# A nanobody against phosphoribosyl-ATP pyrophosphatase

The starting design is a 116-residue nanobody (VHH) that sits across several helices and a short loop of its target, phosphoribosyl-ATP pyrophosphatase. All structures and binding changes here are computed predictions, not measurements.

Target sequence: MSDVLQSLYGTVTRRKSENREGSYTCYLFEQGLDKILKKCGEECSEVIIAAKNGNNHETVMEISDLLYHLTVLMVQEGITPEAVEAELEKRSHKTGNLKKFHKADRNT

Starting nanobody: QLQLVESGGGLVQAGGSLRLSCTASGSTKIMGWFRQGPGKEREFVAYIYGSAGDTYYADSVKGRFTISRDNAKNTLYLQMNSLKSEDTAVYYCAAERTYYEDKFVWGKGTRVTVSS

In silico complex, binder last:
Amino acid sequence: MSDVLQSLYGTVTRRKSENREGSYTCYLFEQGLDKILKKCGEECSEVIIAAKNGNNHETVMEISDLLYHLTVLMVQEGITPEAVEAELEKRSHKTGNLKKFHKADRNT
Amino acid sequence: QLQLVESGGGLVQAGGSLRLSCTASGSTKIMGWFRQGPGKEREFVAYIYGSAGDTYYADSVKGRFTISRDNAKNTLYLQMNSLKSEDTAVYYCAAERTYYEDKFVWGKGTRVTVSS
Repeated sequence: MSDVLQSLYGTVTRRKSENREGSYTCYLFEQGLDKILKKCGEECSEVIIAAKNGNNHETVMEISDLLYHLTVLMVQEGITPEAVEAELEKRSHKTGNLKKFHKADRNT
Repeated sequence: QLQLVESGGGLVQAGGSLRLSCTASGSTKIMGWFRQGPGKEREFVAYIYGSAGDTYYADSVKGRFTISRDNAKNTLYLQMNSLKSEDTAVYYCAAERTYYEDKFVWGKGTRVTVSS
């Protein structure tokens, strides 16, 4: 399901420990939480611009960049993909009607 | 394939200035400069990140070098001021297409010689 996000999380975690000069990921961790948060906001703005321009290719690129920066934030703060996924799954069940999530309804 | 072509190298006297250029064949998320002096390992000089243009400099060039880019021309610049003999090197343009690739694409380099 989120194999790509899990793989990205692993990659970002590894780069944090490698401390390679010139690495953008290492630069973000060196600068710290405030820089990472600023970049997340900036990338969200790029998604908005690409979507408003109607450029689907650029929108996909900017969404991917936002997810990357969110992943850097998650690694910085020790938040795992599993924790985020568990919260989203919890909210799906909190709507109170599990029959609406029955697999047959989706596949029919 | 992304290609990078540097220009602007040459001979300059200490204390002088020089501007390097690097033109990319396509869009990039990260661009930067490295250099390799005689008998030395290739070393980081400066990077510019993203469309907002965050910059990062090696300590040895802070305050003397300025990195910038023109996104419309896919062109990276390095303005080098107050040049010293230790700045003598082949300067390489480097780029990454995305923020998280592990692999730089490299230019062929442009030679800068700073004479006393």

Numbering is sequential along each chain and follows no antibody scheme. Binder I30, Y49, Y56 and Y99 cover the target's Y24 and Y27, while binder F44 and Y47 meet the target loop at E21 and G22. Binder Y100 lies against target L8 and Y68, and binder K29, D54 and D102 form salt bridges.

Each step makes one or more swaps in the template, the best nanobody so far.

## Step 1: A52Y, D54K, Y99N

Binder A52 grazes target K39 and E42, D54 pairs with target K35 and K39, and Y99 rests on target Y24, D65, Y68 and H69. This set is predicted to underperform the template by a wide margin and is dropped.

The variant has no reliable pose. Placing a lysine near target lysines and removing a central ring could both hurt, but their effects cannot be separated.

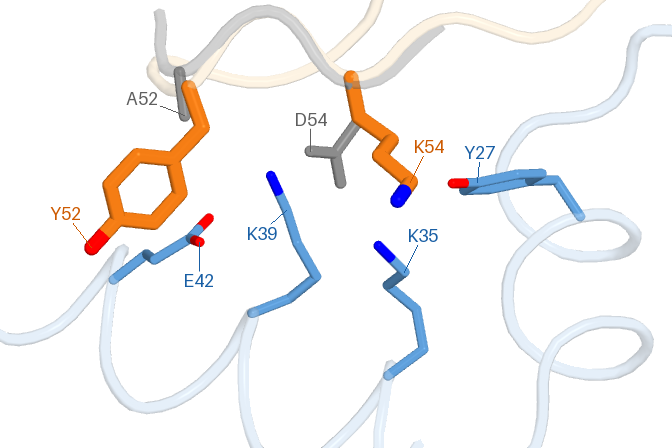
D54K and A52Y laid onto the earlier design's pose, with old side chains gray, new ones orange, and target Y27, K35, K39 and E42 blue. These views use one predicted model apiece and draw its polar contacts as dashes; some don't hold up in repeat predictions, and the text doesn't count them.

## Step 2: Y47F, Y49H, D54Y

Binder Y47 touches target G22, Y49 lies on target Y24 and Y27, and D54 bridges to target K35 and K39. The variant is predicted to perform better and becomes the template.

F47 and H49 both contact target Y24 and Y27, with H49 hydrogen-bonding to the latter. H49 and Y54 also lean on target K39, and binder S51 gains hydrogen bonds to target E42. Broader packing seems to outweigh the lost salt bridges, though no single swap can take the credit.

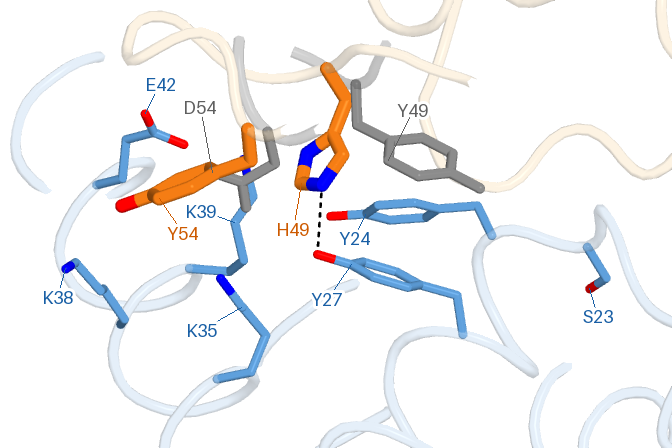
Y49H and D54Y with target Y24, Y27, K35 and K39.

## Step 3: H49Y, Y99M, D102Q

Binder H49 contacts target Y24, Y27 and K39, Y99 sits among target Y24, K39, D65, Y68 and H69, and D102 pairs with target R15 and R20. These swaps are predicted to leave a much poorer binder, so the template stays.

The model cannot place the variant with confidence. Losing a ring and a charge together may remove too much support.

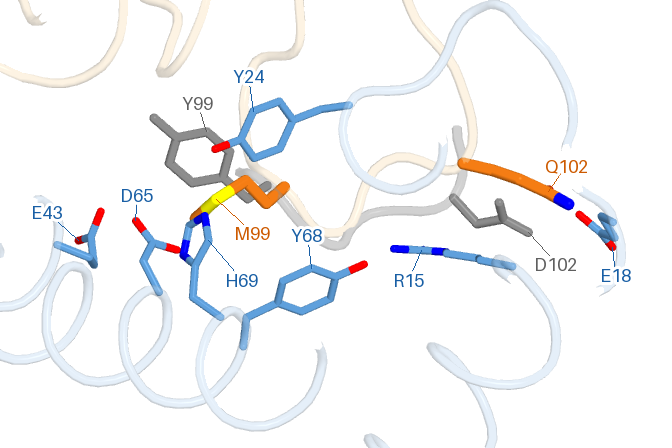
Y99M and D102Q with target R15, Y24, D65, Y68 and H69.

## Step 4: H49V, Y54R, D102N

Binder H49 hydrogen-bonds to target Y27, Y54 leans on target K39, and D102 pairs with target R15 and R20. The swaps make predicted binding much weaker and are discarded.

The pose shifts. V49 keeps only target Y24, N102 hardly reaches target R15, and R54 bridges to target E46. That new pairing apparently cannot replace what is lost, including the bridge from binder K29 to target E62.

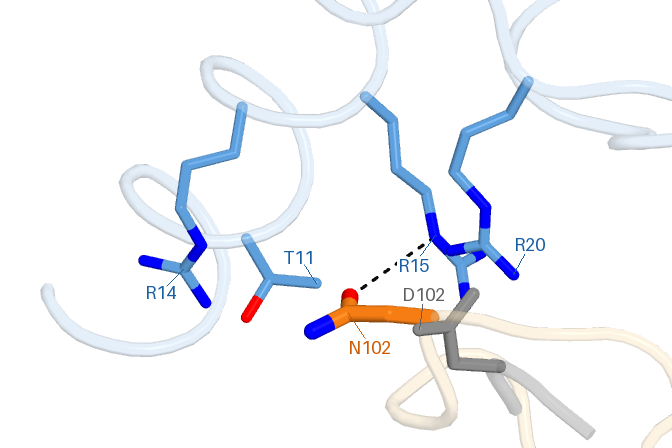
D102N with target T11, R14, R15 and R20.

## Step 5: E101S

Binder E101 only brushes target R15. With E101S in place, computed binding stays about level, and the template is unchanged.

S101 makes a backbone hydrogen bond to target R15. The glutamate side chain probably contributes little.

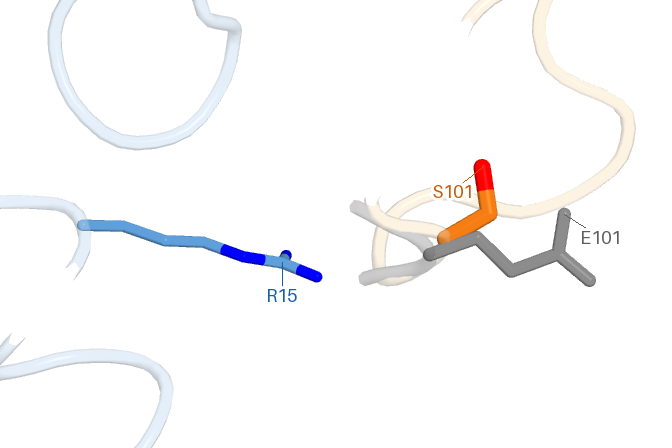
E101S beside target R15.

## Step 6: F104Y

Binder F104 makes marginal contact with target G22. For F104Y, the model expects binding to rise, and the swap is carried forward.

Y104 hydrogen-bonds to the backbone of target G22. Glycine offers no side chain to grip, so adding a hydroxyl that reaches its backbone is the likely source of the gain.

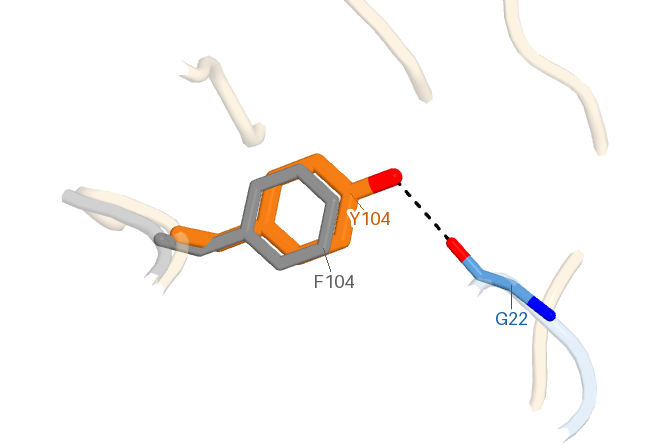
F104Y beside target G22.

## Step 7: E101S

In the template that now carries Y104, binder E101 still just grazes target R15. The swap is predicted to roughly match the template and is not kept.

S101 is equally peripheral, and binder Y100 loses contact with target L8. Again, the charge at 101 appears dispensable.

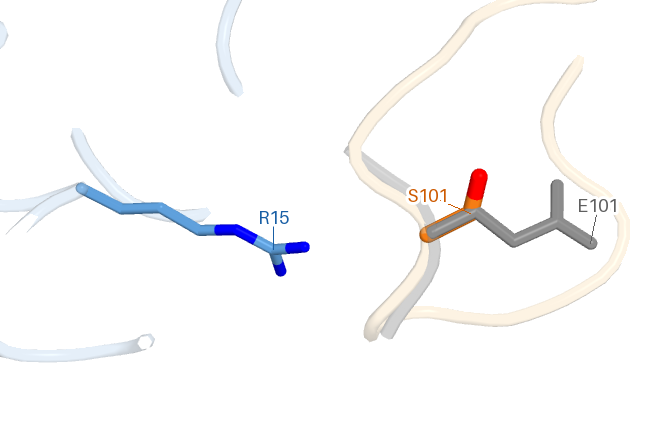
E101S with target R15.

## Step 8: I30W, E101F, D102A

Binder I30 rests on target Y24, E101 skims target R15, and D102 pairs with target R15 and R20. The variant is predicted to perform far worse than the template and is dropped.

No dependable pose emerges. Tryptophan may crowd target Y24, and alanine cannot pair with arginine, but there are no contacts to confirm either explanation.

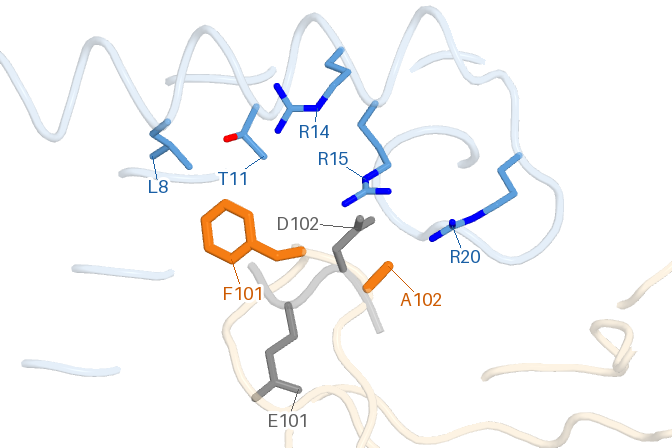
D102A and E101F with target L8, T11, R14, R15 and R20.

## Step 9: I30W, S51N, D102W

Binder I30 touches target Y24, S51 hydrogen-bonds to target E42 and E46, and D102 bridges to target R15 and R20. The set is predicted to leave a far poorer binder, and the template stands.

The pose is again uncertain. This step shares I30W and the loss of D102 with step 8, making both suspects without isolating either.

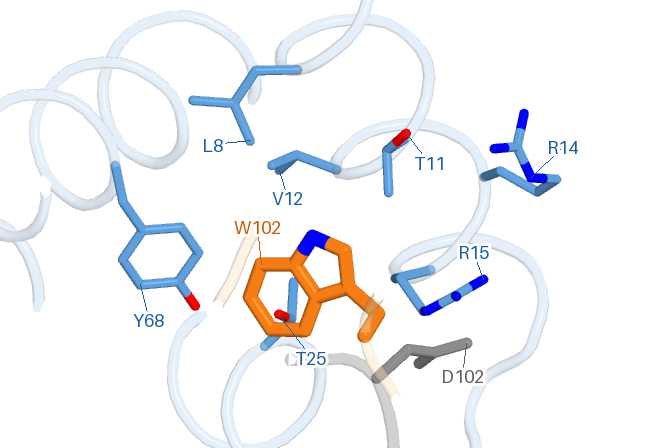
D102W with target T11, R14, R15 and Y68.

## Step 10: Y100W

Binder Y100 lies against target L8 and Y68 and makes a backbone hydrogen bond to target R15. Y100W makes modelled binding much weaker and is rejected.

W100 keeps those contacts and adds target V4. Elsewhere, binder H49 loses its hydrogen bond to target Y27 and its packing against target K39, and binder F34 leaves target G22. The larger ring may fit locally only by disturbing the rest of the interface.

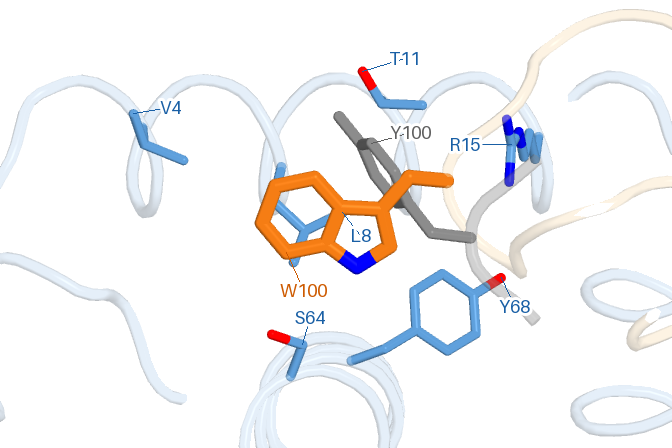
Y100W with target V4, L8, R15 and Y68.

## Step 11: T28A, A52G, E96K

Binder T28 and E96 have no lasting target contact, while A52 makes a backbone hydrogen bond to target E42. With these swaps in place, predicted binding rises, and the variant becomes the template.

None of the new residues holds on to the target. Binder K29 trades target D65 for E43, Y99 gains a backbone hydrogen bond to target D65, and Y100 reaches target S64. Glycine's flexibility or a more positive charge might help the nanobody settle, but the contacts give no direct explanation.

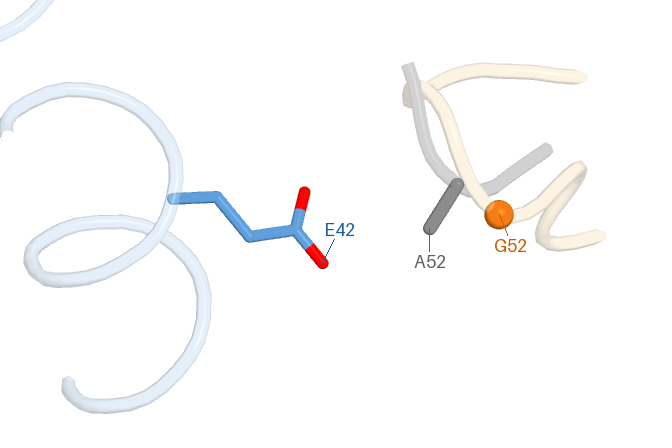
A52G beside target E42.

## Step 12: F47Y, H49Y, Y54D

These swaps reverse step 2. Binder F47 covers target G22, Y24 and Y27, H49 hydrogen-bonds to target Y27 and K39, and Y54 now engages target K38. The model expects binding to fall sharply, so the template stays.

D54 regains its bridges to target K35 and K39, but Y47 touches only target G22, and Y49 hydrogen-bonds to that glycine's backbone instead of histidine's partners. As in step 2, the fit around target Y24, Y27 and K39 seems worth more than those bridges.

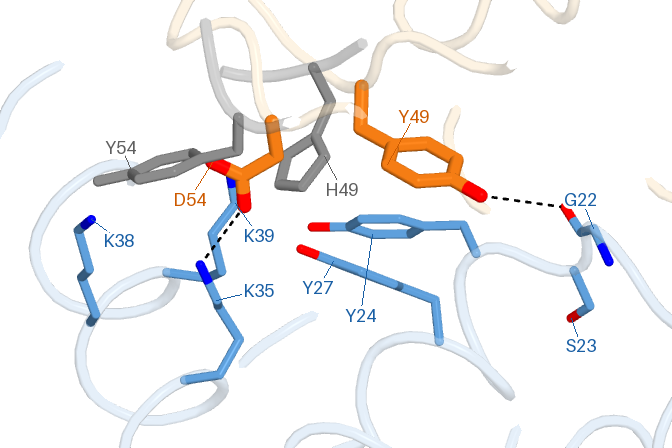
H49Y and Y54D with target G22, Y24, Y27, K35, K38 and K39.

## Step 13: Y56E

Binder Y56 lies on target Y27 and hydrogen-bonds to target E30. The swap is predicted to underperform the template badly and is dropped.

E56 scarcely reaches target Y27, and binder H49 loses its hydrogen bond to the same residue. Losing the ring probably costs packing, and a carboxylate is a poor partner for target E30.

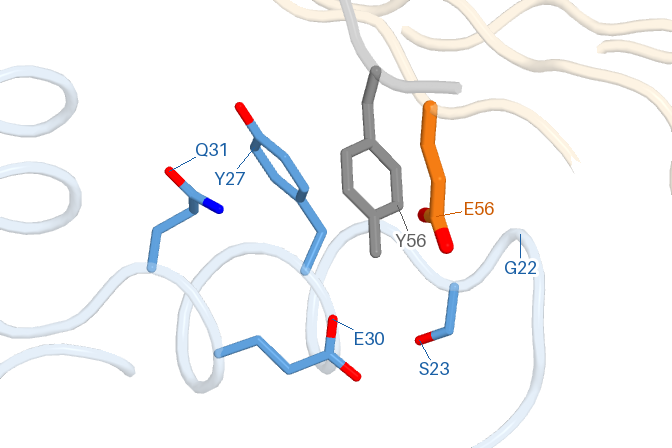
Y56E with target Y27, E30 and Q31.

## Step 14: K29T, S51R, Y104K

Binder K29 pairs with target E43 and E62, S51 now only skims target E42 and E46, and Y104 bonds to the backbone of target G22. The variant is predicted to perform far worse than the template and is set aside.

R51 forms salt bridges with target E46, E58 and E62, but T29 disengages and K104 loses the hydrogen bond to the loop. The new bridges seem unable to compensate, and the arginine could itself be disruptive.

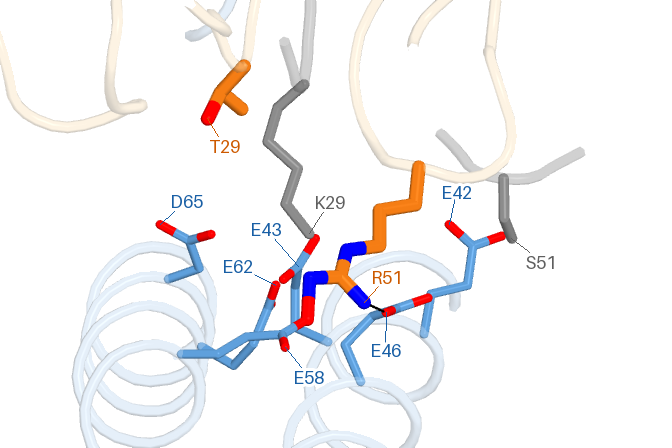
S51R and K29T with target E43, E46, E58 and E62.

## Step 15: H49Y, S51T, E101L

Binder H49 hydrogen-bonds to target Y27 and K39, S51 brushes target E42 and E46, and E101 grazes target R15. The swaps are predicted to leave a much poorer binder and are not kept.

Y49 keeps histidine's packing but lacks its hydrogen bond to target K39. T51 stays marginal, L101 settles on target T11 and Y68, and binder Y100 loses its backbone bond to target R15. The lost polar contacts may outweigh the added packing.

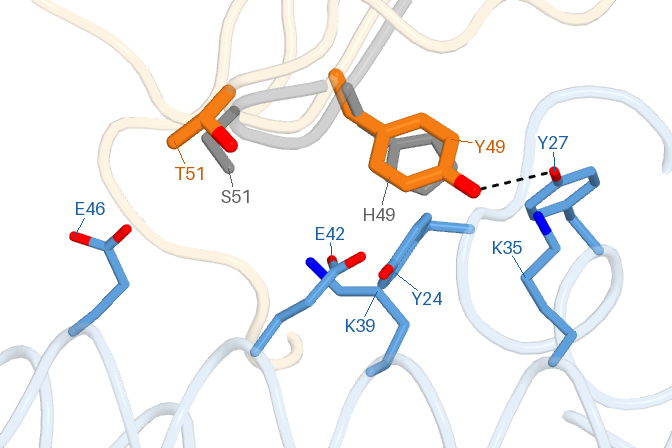
H49Y and S51T with target Y24, Y27, K39, E42 and E46.

## Step 16: H49Y, Y54D, Y104L

Binder H49 hydrogen-bonds to target Y27 and K39, Y54 to target K38, and Y104 to target G22. The swaps make computed binding far weaker, leaving the template unchanged.

Y49 bonds to the backbone of target G22, and D54 engages target Y27, K35 and K39. However, L104 loses touch with the target, and binder F47 comes off target Y24 and Y27. Those losses plausibly contribute to the drop.

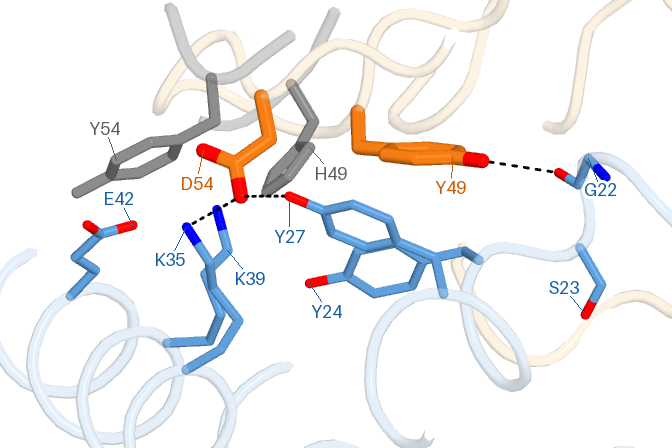
H49Y and Y54D with target G22, Y24, Y27, K35 and K39.

## The design with T28A, Y47F, Y49H, A52G, D54Y, E96K and F104Y

The best design is the template from step 11, which also carries the swaps of steps 2 and 6. It is predicted to bind far better than the start, and its interface is modelled with confidence.

Final nanobody: QLQLVESGGGLVQAGGSLRLSCTASGSAKIMGWFRQGPGKEREFVAFIHGSGGYTYYADSVKGRFTISRDNAKNTLYLQMNSLKSEDTAVYYCAAKRTYYEDKYVWGKGTRVTVSS

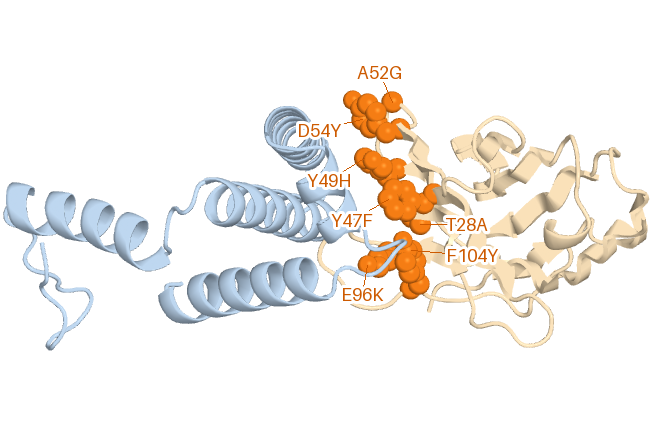
The whole final complex, with the target pale blue, the binder pale orange, and side chains that differ from the start as orange spheres.

## What the predictions favor

The predictions favor close, mostly aromatic packing over target Y24 and Y27, supplied by binder I30, F47, H49, Y56 and Y99. Rings that also form hydrogen bonds suit this surface: binder H49 reaches target Y27 and K39, Y54 reaches target K38, Y56 reaches target E30, and Y104 reaches the backbone of target G22. Single swaps support tyrosine at binder positions 56, 100 and 104, whereas F47, H49 and Y54 are supported as a group, as are A28, G52 and K96.

The favored charges are a lysine at binder 29, facing target E43 and E62, and an aspartate at 102, facing target R15. Every variant that replaces binder K29, I30, H49, Y99 or D102 is predicted to bind far worse, though always alongside other swaps. Binder position 101 accepts either glutamate or serine.

The predictions argue against tryptophan at binder 100 and possibly 30, against glutamate at 56, and against gaining salt bridges at the expense of the packing and hydrogen bonds around target Y24, Y27 and K39.